A loop tryptophan, with its broad indole ring, was the most distinctive residue of the site studied on the ribonuclease VapC, where aromatic and small apolar side chains lay among several acidic ones. The binder was a nanobody of 120 residues. All structures and binding outcomes described here came from a structure prediction model, and none was measured in an assay.

The target sequence was: MLVFDTTFLLDYLDGVDATADYLAANEAKPFHAVSLSLFEVYRGAAQAGGSDQLETAADGLAWLDALPLTEPAAREAALIEASLLDDGACVNLGDTLIAGVCRHHDARIVTRDDHFDRVPGLDVETY

The starting nanobody was: EVQLLESGGGEVQPGGSLRLSCAASGFSGGRYILSWYRQAPGKQREWVSVIIPIGTTGYAESVKGRFTISRDNAKNTLYLQMSSLRAEDTAVYYCAKRNFISDDDELHYWGQGTLVTVKP

This is the structural model for those sequences.
Amino acid sequence: MLVFDTTFLLDYLDGVDATADYLAANEAKPFHAVSLSLFEVYRGAAQAGGSDQLETAADGLAWLDALPLTEPAAREAALIEASLLDDGACVNLGDTLIAGVCRHHDARIVTRDDHFDRVPGLDVETY
Amino acid sequence: EVQLLESGGGEVQPGGSLRLSCAASGFSGGRYILSWYRQAPGKQREWVSVIIPIGTTGYAESVKGRFTISRDNAKNTLYLQMSSLRAEDTAVYYCAKRNFISDDDELHYWGQGTLVTVKP
């Protein structure tokens, strides 16, 4: 189960070859994005060009299956936040919620950066 | 309702060529990841090729340089151009669209399949 974060989705919509190559190489695996990552993409599109730009972005991501922030995923996110704070790590709420959904599903998060590497028990891959 | 209808299979001599078609309905083919799979007698279904909405393609090593995947968005149709065919390419070929999965084993919607036979 693969979960693509906001950085992957934006690179994909910009036509970055590495993202499309990643999808082609992993065609036999489930492809998901957390609804919060989709909101971040759609928020940028809506600010740039309203409902028309949002629809263009959504059409470009029609191949994704969205994952919601469920009650069990929220529990995972809370445990992640508590663990990061105990380690003195800086926590971003959005990243913590995304990580909670991913860890709840035992999913691999695919991202441009390594900012998820400090989350214990999270499988992270860069592209 | 999603439907995928393959055609273009048949008998061909070794070294020959065939073009498979997959007519899609119930969705816009250009917005989704589409692929070809095949299943030889007594074997598991195996991945052959994929096309990504932004145009990137991928191929199994066994078919690289011989097969070309493409699509025509105006006709909502996926193609597989097969050349330099060999006996090992004999299989039922399936068109596939990725399914929206919650937790089931079905990753793809499948067509009915079209038989390709490469004569010895």
């Amino acid at each position: 189960m693969l979960v693509f974060d906001t950085t992957f989705l934006l690179d994909y919509l910009d036509g970055v070859d590495a993202t499309a190559d990643y999808l082609a190489a992993n065609e036999a695996k489930p492809f998901h994005a957390v609804s919060l990552s989709l909101f971040e993409v759609y928020r940028g599109a809506a600010q740039a060009g309203g409902s028309d730009q949002l629809e263009t972005a959504a059409d470009g991501l029609a191949w994704l299956d969205a994952l919601p922030l469920t009650e069990p995923a929220a529990r995972e996110a809370a445990l992640i936040e508590a663990s990061l704070l105990d380690d003195g790590a800086c926590v971003n709420l959005g990243d913590t919620l995304i990580a909670g959904v991913c860890r709840h599903h035992d999913a691999r998060i695919v991202t441009r950066d390594d900012h998820f590497d400090r989350v214990p028990g999270l499988d992270v891959e860069t592209y | 309702e999603v439907q995928l209808l393959e055609s273009g299979g048949g008998e061909v001599q070794p070294g020959g060529s065939l073009r498979l078609s997959c007519a899609a309905s119930g969705f816009s083919g250009g917005r989704y990841i589409l692929s070809w799979y095949r299943q030889a007698p007594g074997k598991q279904r195996e991945w052959v090729s994929v096309i990504i909405p932004i145009g990137t393609t991928g191929y199994a090593e066994s078919v690289k340089g011989r097969f070309t995947i493409s699509r025509d968005n105006a006709k909502n149709t996926l193609y597989l151009q097969m050349s330099s065919l060999r006996a090992e390419d004999t299989a039922v070929y399936y068109c596939a669209k990725r399914n929206f999965i919650s937790d089931d084993d079905e990753l793809h919607y499948w067509g009915q399949g079209t038989l390709v036979t490469v004569k010895p």

Residues were numbered sequentially along each chain, without an antibody numbering scheme. In the starting complex, the nanobody's CDR1 met that tryptophan, target Trp63, and its surroundings. CDR2 lay against a helical surface formed by target Tyr12, Ala20, Leu23 and Ala24, while CDR3 reached the target's Glu27–Pro30 loop as well as Leu64 and Asp65. Binder Ser35, Tyr37 and His108 hydrogen-bonded to target Glu27. Each step mutated the best nanobody so far, termed the parent sequence, and was judged against it.

According to the model, the first mutation, Gly58→Ser, likely diminished binding. This CDR2 glycine had only grazed target Ala24. Serine added a small polar side chain at the edge of the interface, but the variant could not be placed confidently on the target, and the contacts did not explain why.

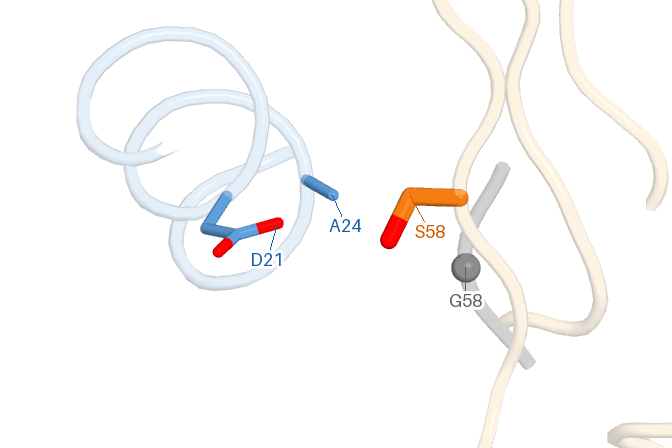
Gly58→Ser is shown near target Asp21 and Ala24, with the old residue in gray, the new side chain in orange and the target's residues in blue. These views use one predicted model apiece and draw its polar contacts as dashes; the discussion ignores those that don't recur across predictions.

Carrying Leu107→His, the binder was predicted to attach less firmly. The CDR3 leucine had rested against Ala28, Lys29 and Pro30 of the target loop, and no reliable pose emerged with histidine. A polar imidazole was probably a poor partner for the aliphatic surface these residues offered.

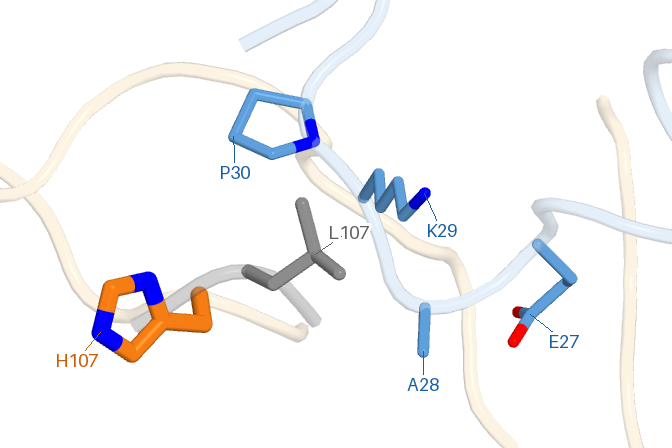
Leu107→His is overlaid on the parent pose beside target Ala28, Lys29 and Pro30.

The Arg98→Asp variant bound the target worse in the prediction. From CDR3, the arginine had donated hydrogen bonds to the backbone of target Glu27 and Lys29 and leaned on target Phe31. Aspartate, being short and negatively charged, could not serve as such a donor, which may explain why the complex became uncertain.

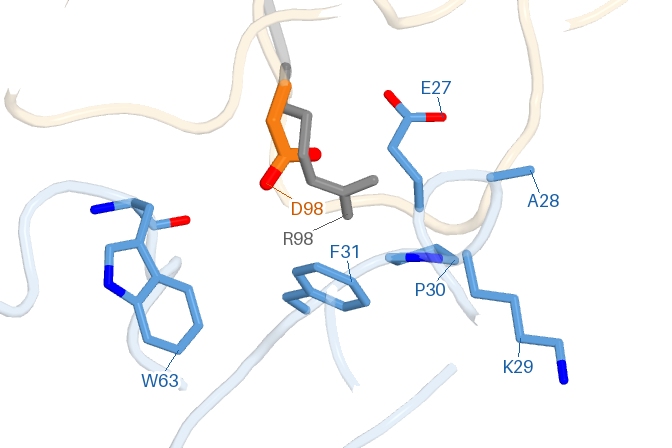
Arg98→Asp is overlaid on the parent pose with target Glu27, Lys29 and Phe31.

The model indicated that Ile52→Val likely weakened binding. The CDR2 isoleucine had contacted Tyr12, Leu23 and Ala24 on the target's helical surface. Valine, one carbon smaller, may have covered this hydrophobic patch less fully, although there was no dependable structure in which to check.

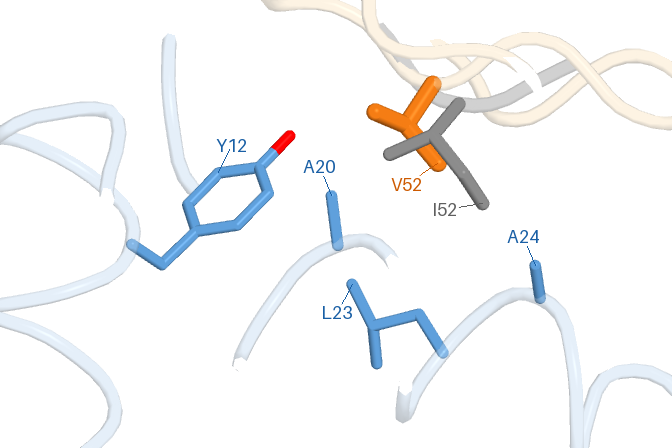
Ile52→Val is shown against target Tyr12, Ala20, Leu23 and Ala24.

With Arg31→Phe, the nanobody was expected to hold the target less firmly. This CDR1 arginine had formed a salt bridge with target Asp59 and touched target Ala62. Phenylalanine replaced a flexible, charged chain with a rigid ring, and since the binding mode was left unresolved, the effects of charge and shape could not be separated.

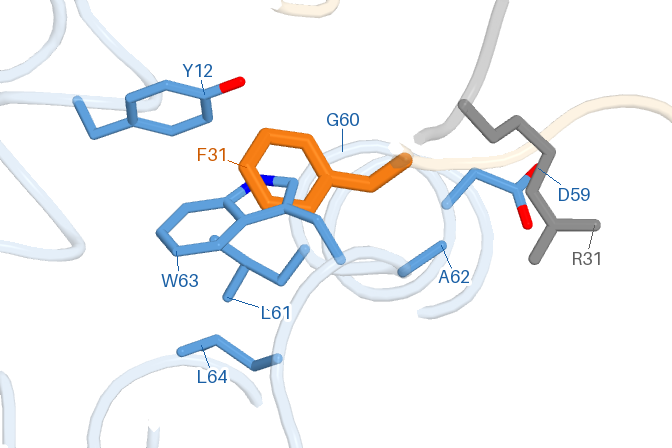
Arg31→Phe is superposed on the parent pose near target Asp59, Ala62 and Trp63.

The Ile33→Val variant was computed to bind worse. Binder Ile33, also in CDR1, had been seated against the target's aromatic Phe31 and Trp63. Valine kept the branching and apolar character but gave no trustworthy pose, suggesting that the extra reach of isoleucine mattered against these rings.

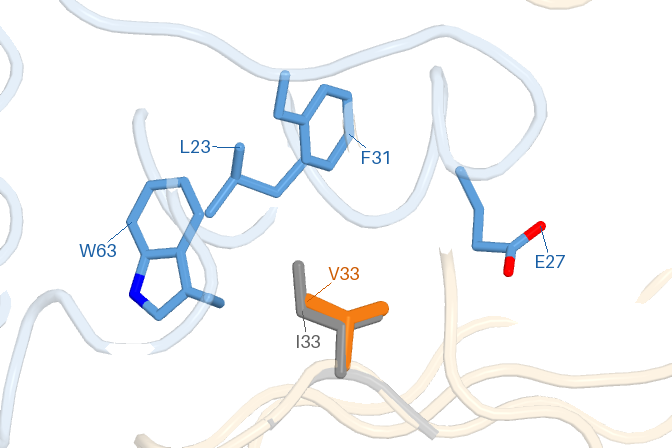
Ile33→Val is overlaid on the parent pose beside target Phe31 and Trp63.

Judging from the model, Thr56→Trp likely reduced binding. The small CDR2 threonine had lain against Ala20 in a target helix. A bulky indole may have been hard to accommodate there, but the variant's placement was too uncertain to establish a clash.

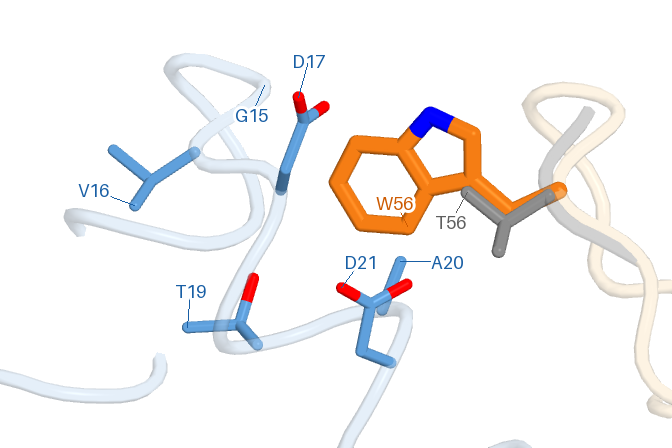
Thr56→Trp is superposed on the parent pose near target Gly15, Ala20 and Asp21.

Bearing Leu107→Val, the binder was predicted to attach more weakly. The leucine's contacts with target Ala28, Lys29 and Pro30 gave way to an ill-defined complex. As both polar histidine and apolar valine had fallen short, the length and shape of leucine seemed to count, beyond hydrophobicity alone.

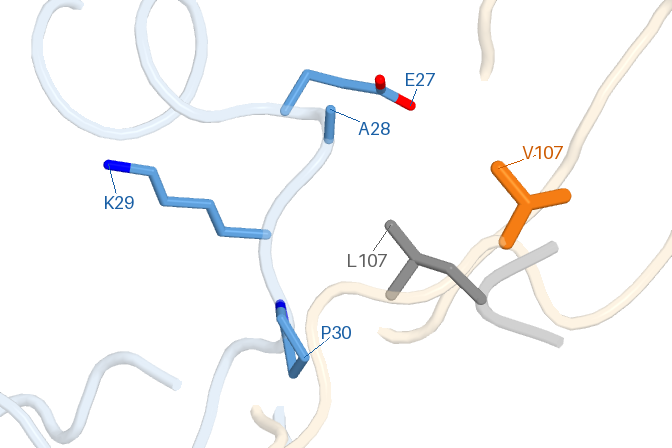
Leu107→Val is overlaid on the parent pose along the target loop from Glu27 to Pro30.

The Arg98→His variant was a poorer binder in the model. Histidine can donate a hydrogen bond, but it is shorter than arginine and mostly neutral. It presumably could not reach the backbone of target Glu27 and Lys29 while also covering target Phe31, and no convincing arrangement was found.

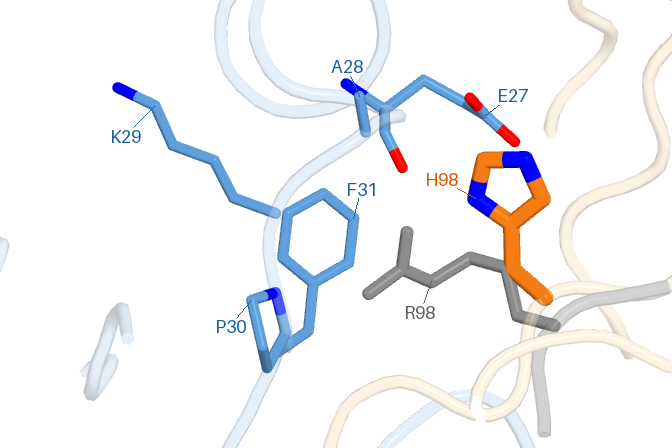
Arg98→His is superposed on the parent pose with target Glu27, Lys29 and Phe31.

By the model's account, Phe100→Tyr likely diminished binding. The CDR3 phenylalanine had lain against target Leu64 and Asp65. Tyrosine added only a hydroxyl to the ring, yet confidence in the pose was lost, for reasons the earlier contacts did not reveal.

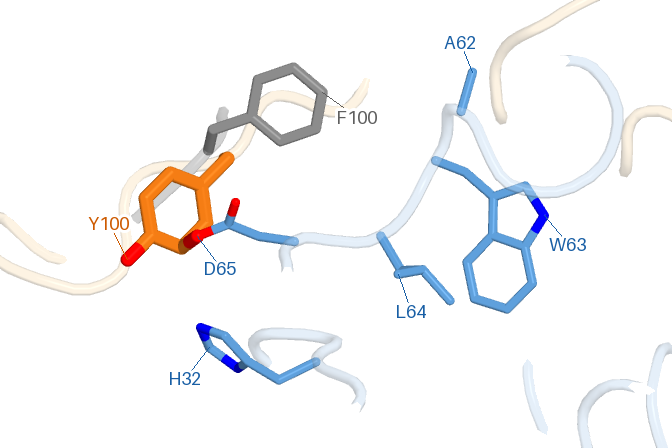
Phe100→Tyr is shown beside target Trp63, Leu64 and Asp65.

Carrying Ile52→Leu, the nanobody was expected to attach less firmly. Leucine matched the volume of the isoleucine that had met target Tyr12, Leu23 and Ala24, but branched at a different carbon. Together with the valine result, this suggested that the patch was sensitive to shape, though neither variant could be positioned reliably.

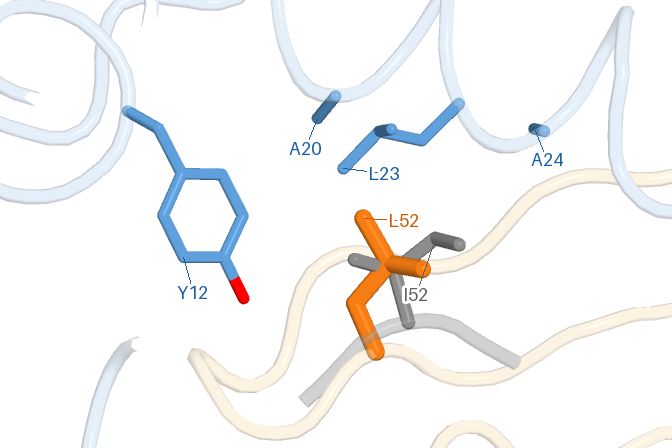
Ile52→Leu is shown facing target Tyr12, Ala20, Leu23 and Ala24.

The Phe100→Arg variant was predicted to bind far better, and it replaced the starting design as the parent sequence. Where phenylalanine had simply rested on target Leu64 and Asp65, arginine hydrogen-bonded to the Leu64 backbone while staying against Asp65. Binder Ser102 gained a backbone hydrogen bond to target Asp65, and binder Pro53 lost contact with target Trp63. A flexible, positively charged donor plausibly suited the available backbone and nearby acid better than either aromatic ring had.

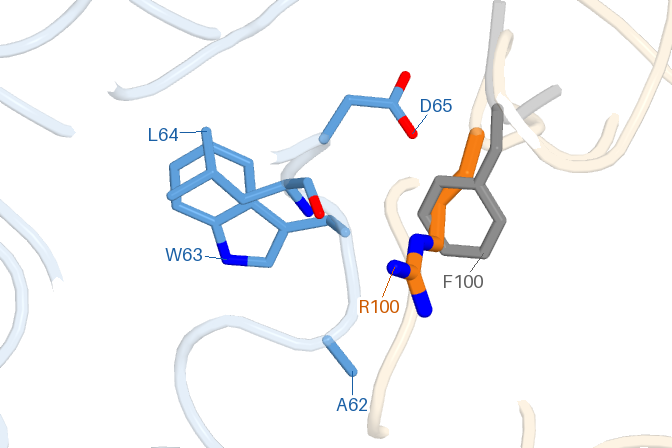
Phe100→Arg is shown with target Ala62, Trp63, Leu64 and Asp65.

The model suggested that Ile52→Phe likely enhanced binding, and the mutation was carried forward. The ring kept the contacts with target Tyr12 and Leu23 and exchanged Ala24 for Ala20. Around it, binder Trp47 took over target Ala24 from Val50, binder Pro53 returned to target Trp63, and binder Ile54 reached target Leu13. Binder Tyr32 left target Ala62, and binder Ser35 lost its hydrogen bond to target Glu27. A broad aromatic face may have covered the helical patch better than the aliphatic chains, although valine and leucine had been tested in a different parent.

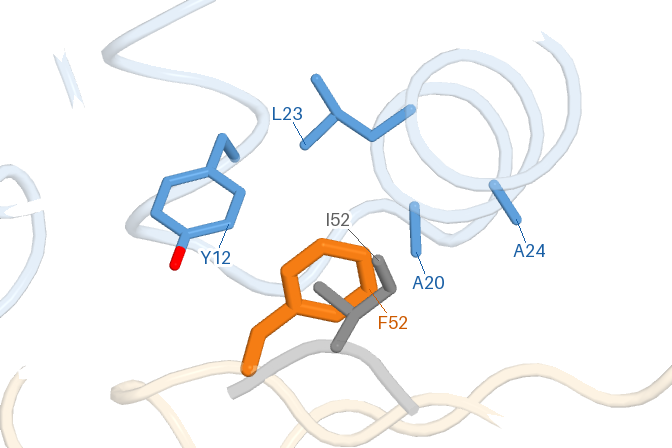
Ile52→Phe is shown among target Tyr12, Ala20, Leu23 and Ala24.

With Arg31→Leu, the binder was predicted to attach about as firmly as before, and the parent sequence was kept. Leucine still touched target Asp59 but gave up the salt bridge and the contact with target Ala62. The ion pair therefore appeared to contribute little in this parent. The earlier loss with phenylalanine may have reflected the ring's shape or a less tolerant starting design.

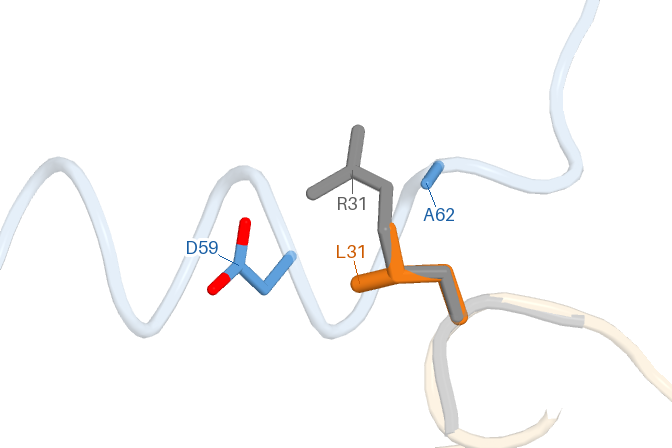
Arg31→Leu is shown next to target Asp59 and Ala62.

The Arg98→Asp variant of this parent bound far worse in the prediction. As before, removing the arginine that bonded to the backbone of target Glu27 and Lys29 and lay on target Phe31 left no credible pose. The gains at binder positions 52 and 100 did not compensate, and a carboxylate near target Glu27 may also have introduced repulsion.

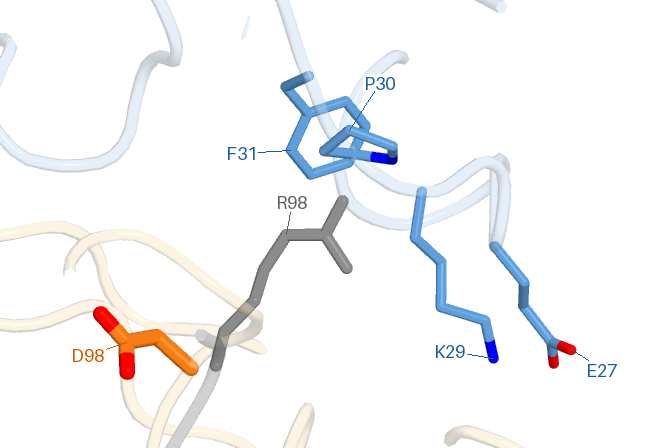
Arg98→Asp is shown with target Glu27, Lys29, Pro30 and Phe31.

According to the model, Gly58→Ser, now made alongside Ile52→Phe/Phe100→Arg, likely enhanced binding greatly, and it entered the parent sequence. Glycine had made no stable target contact in this background, whereas serine hydrogen-bonded to Asp21 on a target helix. Binder Thr56 also came against target Gly15. The same mutation had been unfavorable in the starting design, so its value depended on context. The intervening mutations may have settled CDR2 where the hydroxyl could reach the carboxylate.

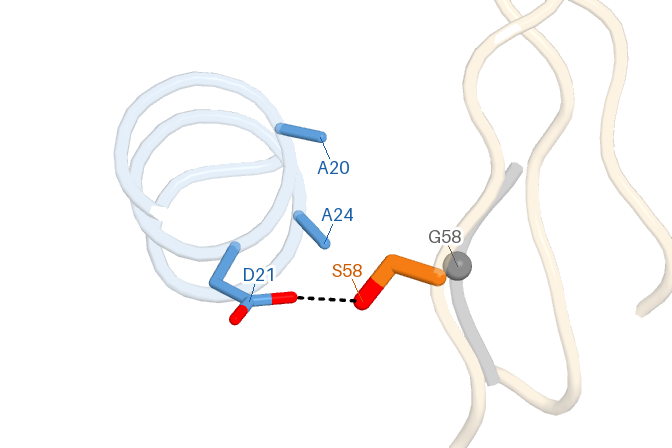
Gly58→Ser is shown near target Ala20, Asp21 and Ala24.

Carrying Ser102→Ile, the nanobody was expected to attach less firmly, and the mutation was set aside. The CDR3 serine had hydrogen-bonded to target Asp65 through both its backbone and its hydroxyl, and isoleucine retained only the backbone bond. Binder His108 gained a hydrogen bond to target Glu27, but this apparently did not offset the exchange of a polar partner for a hydrocarbon beside Asp65.

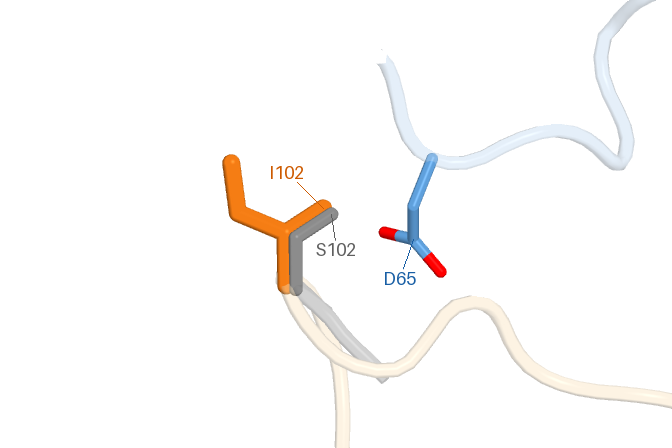
Ser102→Ile is shown beside target Asp65.

The best design in the series was Ile52→Phe/Gly58→Ser/Phe100→Arg, which had a confidently modelled interface and was predicted to bind far better than the starting nanobody.

Its sequence was: EVQLLESGGGEVQPGGSLRLSCAASGFSGGRYILSWYRQAPGKQREWVSVIFPIGTTSYAESVKGRFTISRDNAKNTLYLQMSSLRAEDTAVYYCAKRNRISDDDELHYWGQGTLVTVKP

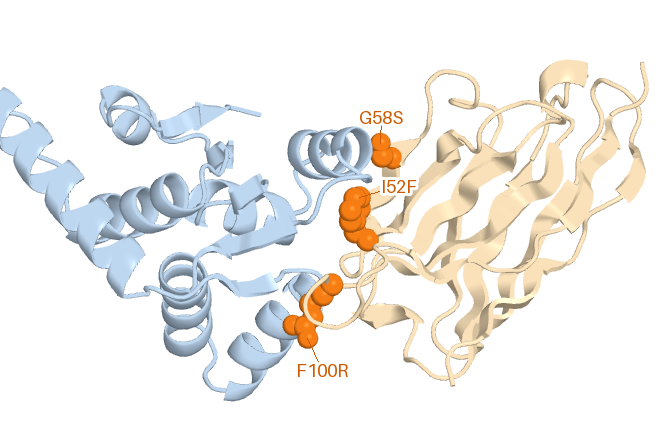
The whole complex is shown with VapC in pale blue, the nanobody in pale orange and the side chains of Ile52→Phe/Gly58→Ser/Phe100→Arg as orange spheres.

Taken together, the predictions favored a binder that offered hydrogen-bond donors to the target's acids and loop backbone, and well-matched apolar side chains to its hydrophobic patches. In CDR3, this meant arginine at 98 for the backbone of target Glu27 and Lys29, serine at 102 for target Asp65, and leucine at 107 for target Ala28–Pro30. Arginine was also preferred at 100, where it lay along target Trp63–Asp65 in the best design, although its hydrogen bond to Leu64 did not persist. In CDR2, the model preferred phenylalanine at 52 against target Tyr12, Ala20 and Leu23, and serine at 58 for target Asp21, the latter only once binder Phe52 and Arg100 were present. Binder Ile33 covered target Phe31 and Trp63, and framework Tyr37, which was never varied, hydrogen-bonded to target Glu27. Binder position 31 accepted leucine in place of arginine.

The predictions disfavored an acid or histidine at binder position 98 and an apolar residue such as isoleucine at 102. They also went against valine at 33, 52 or 107, leucine at 52, histidine at 107, phenylalanine at 31, tryptophan at 56 and tyrosine at 100. This latter group was tested only in the starting design, whose pose was easily disrupted, and the reversal at position 58 showed that a mutation rejected in one parent could be favored in another.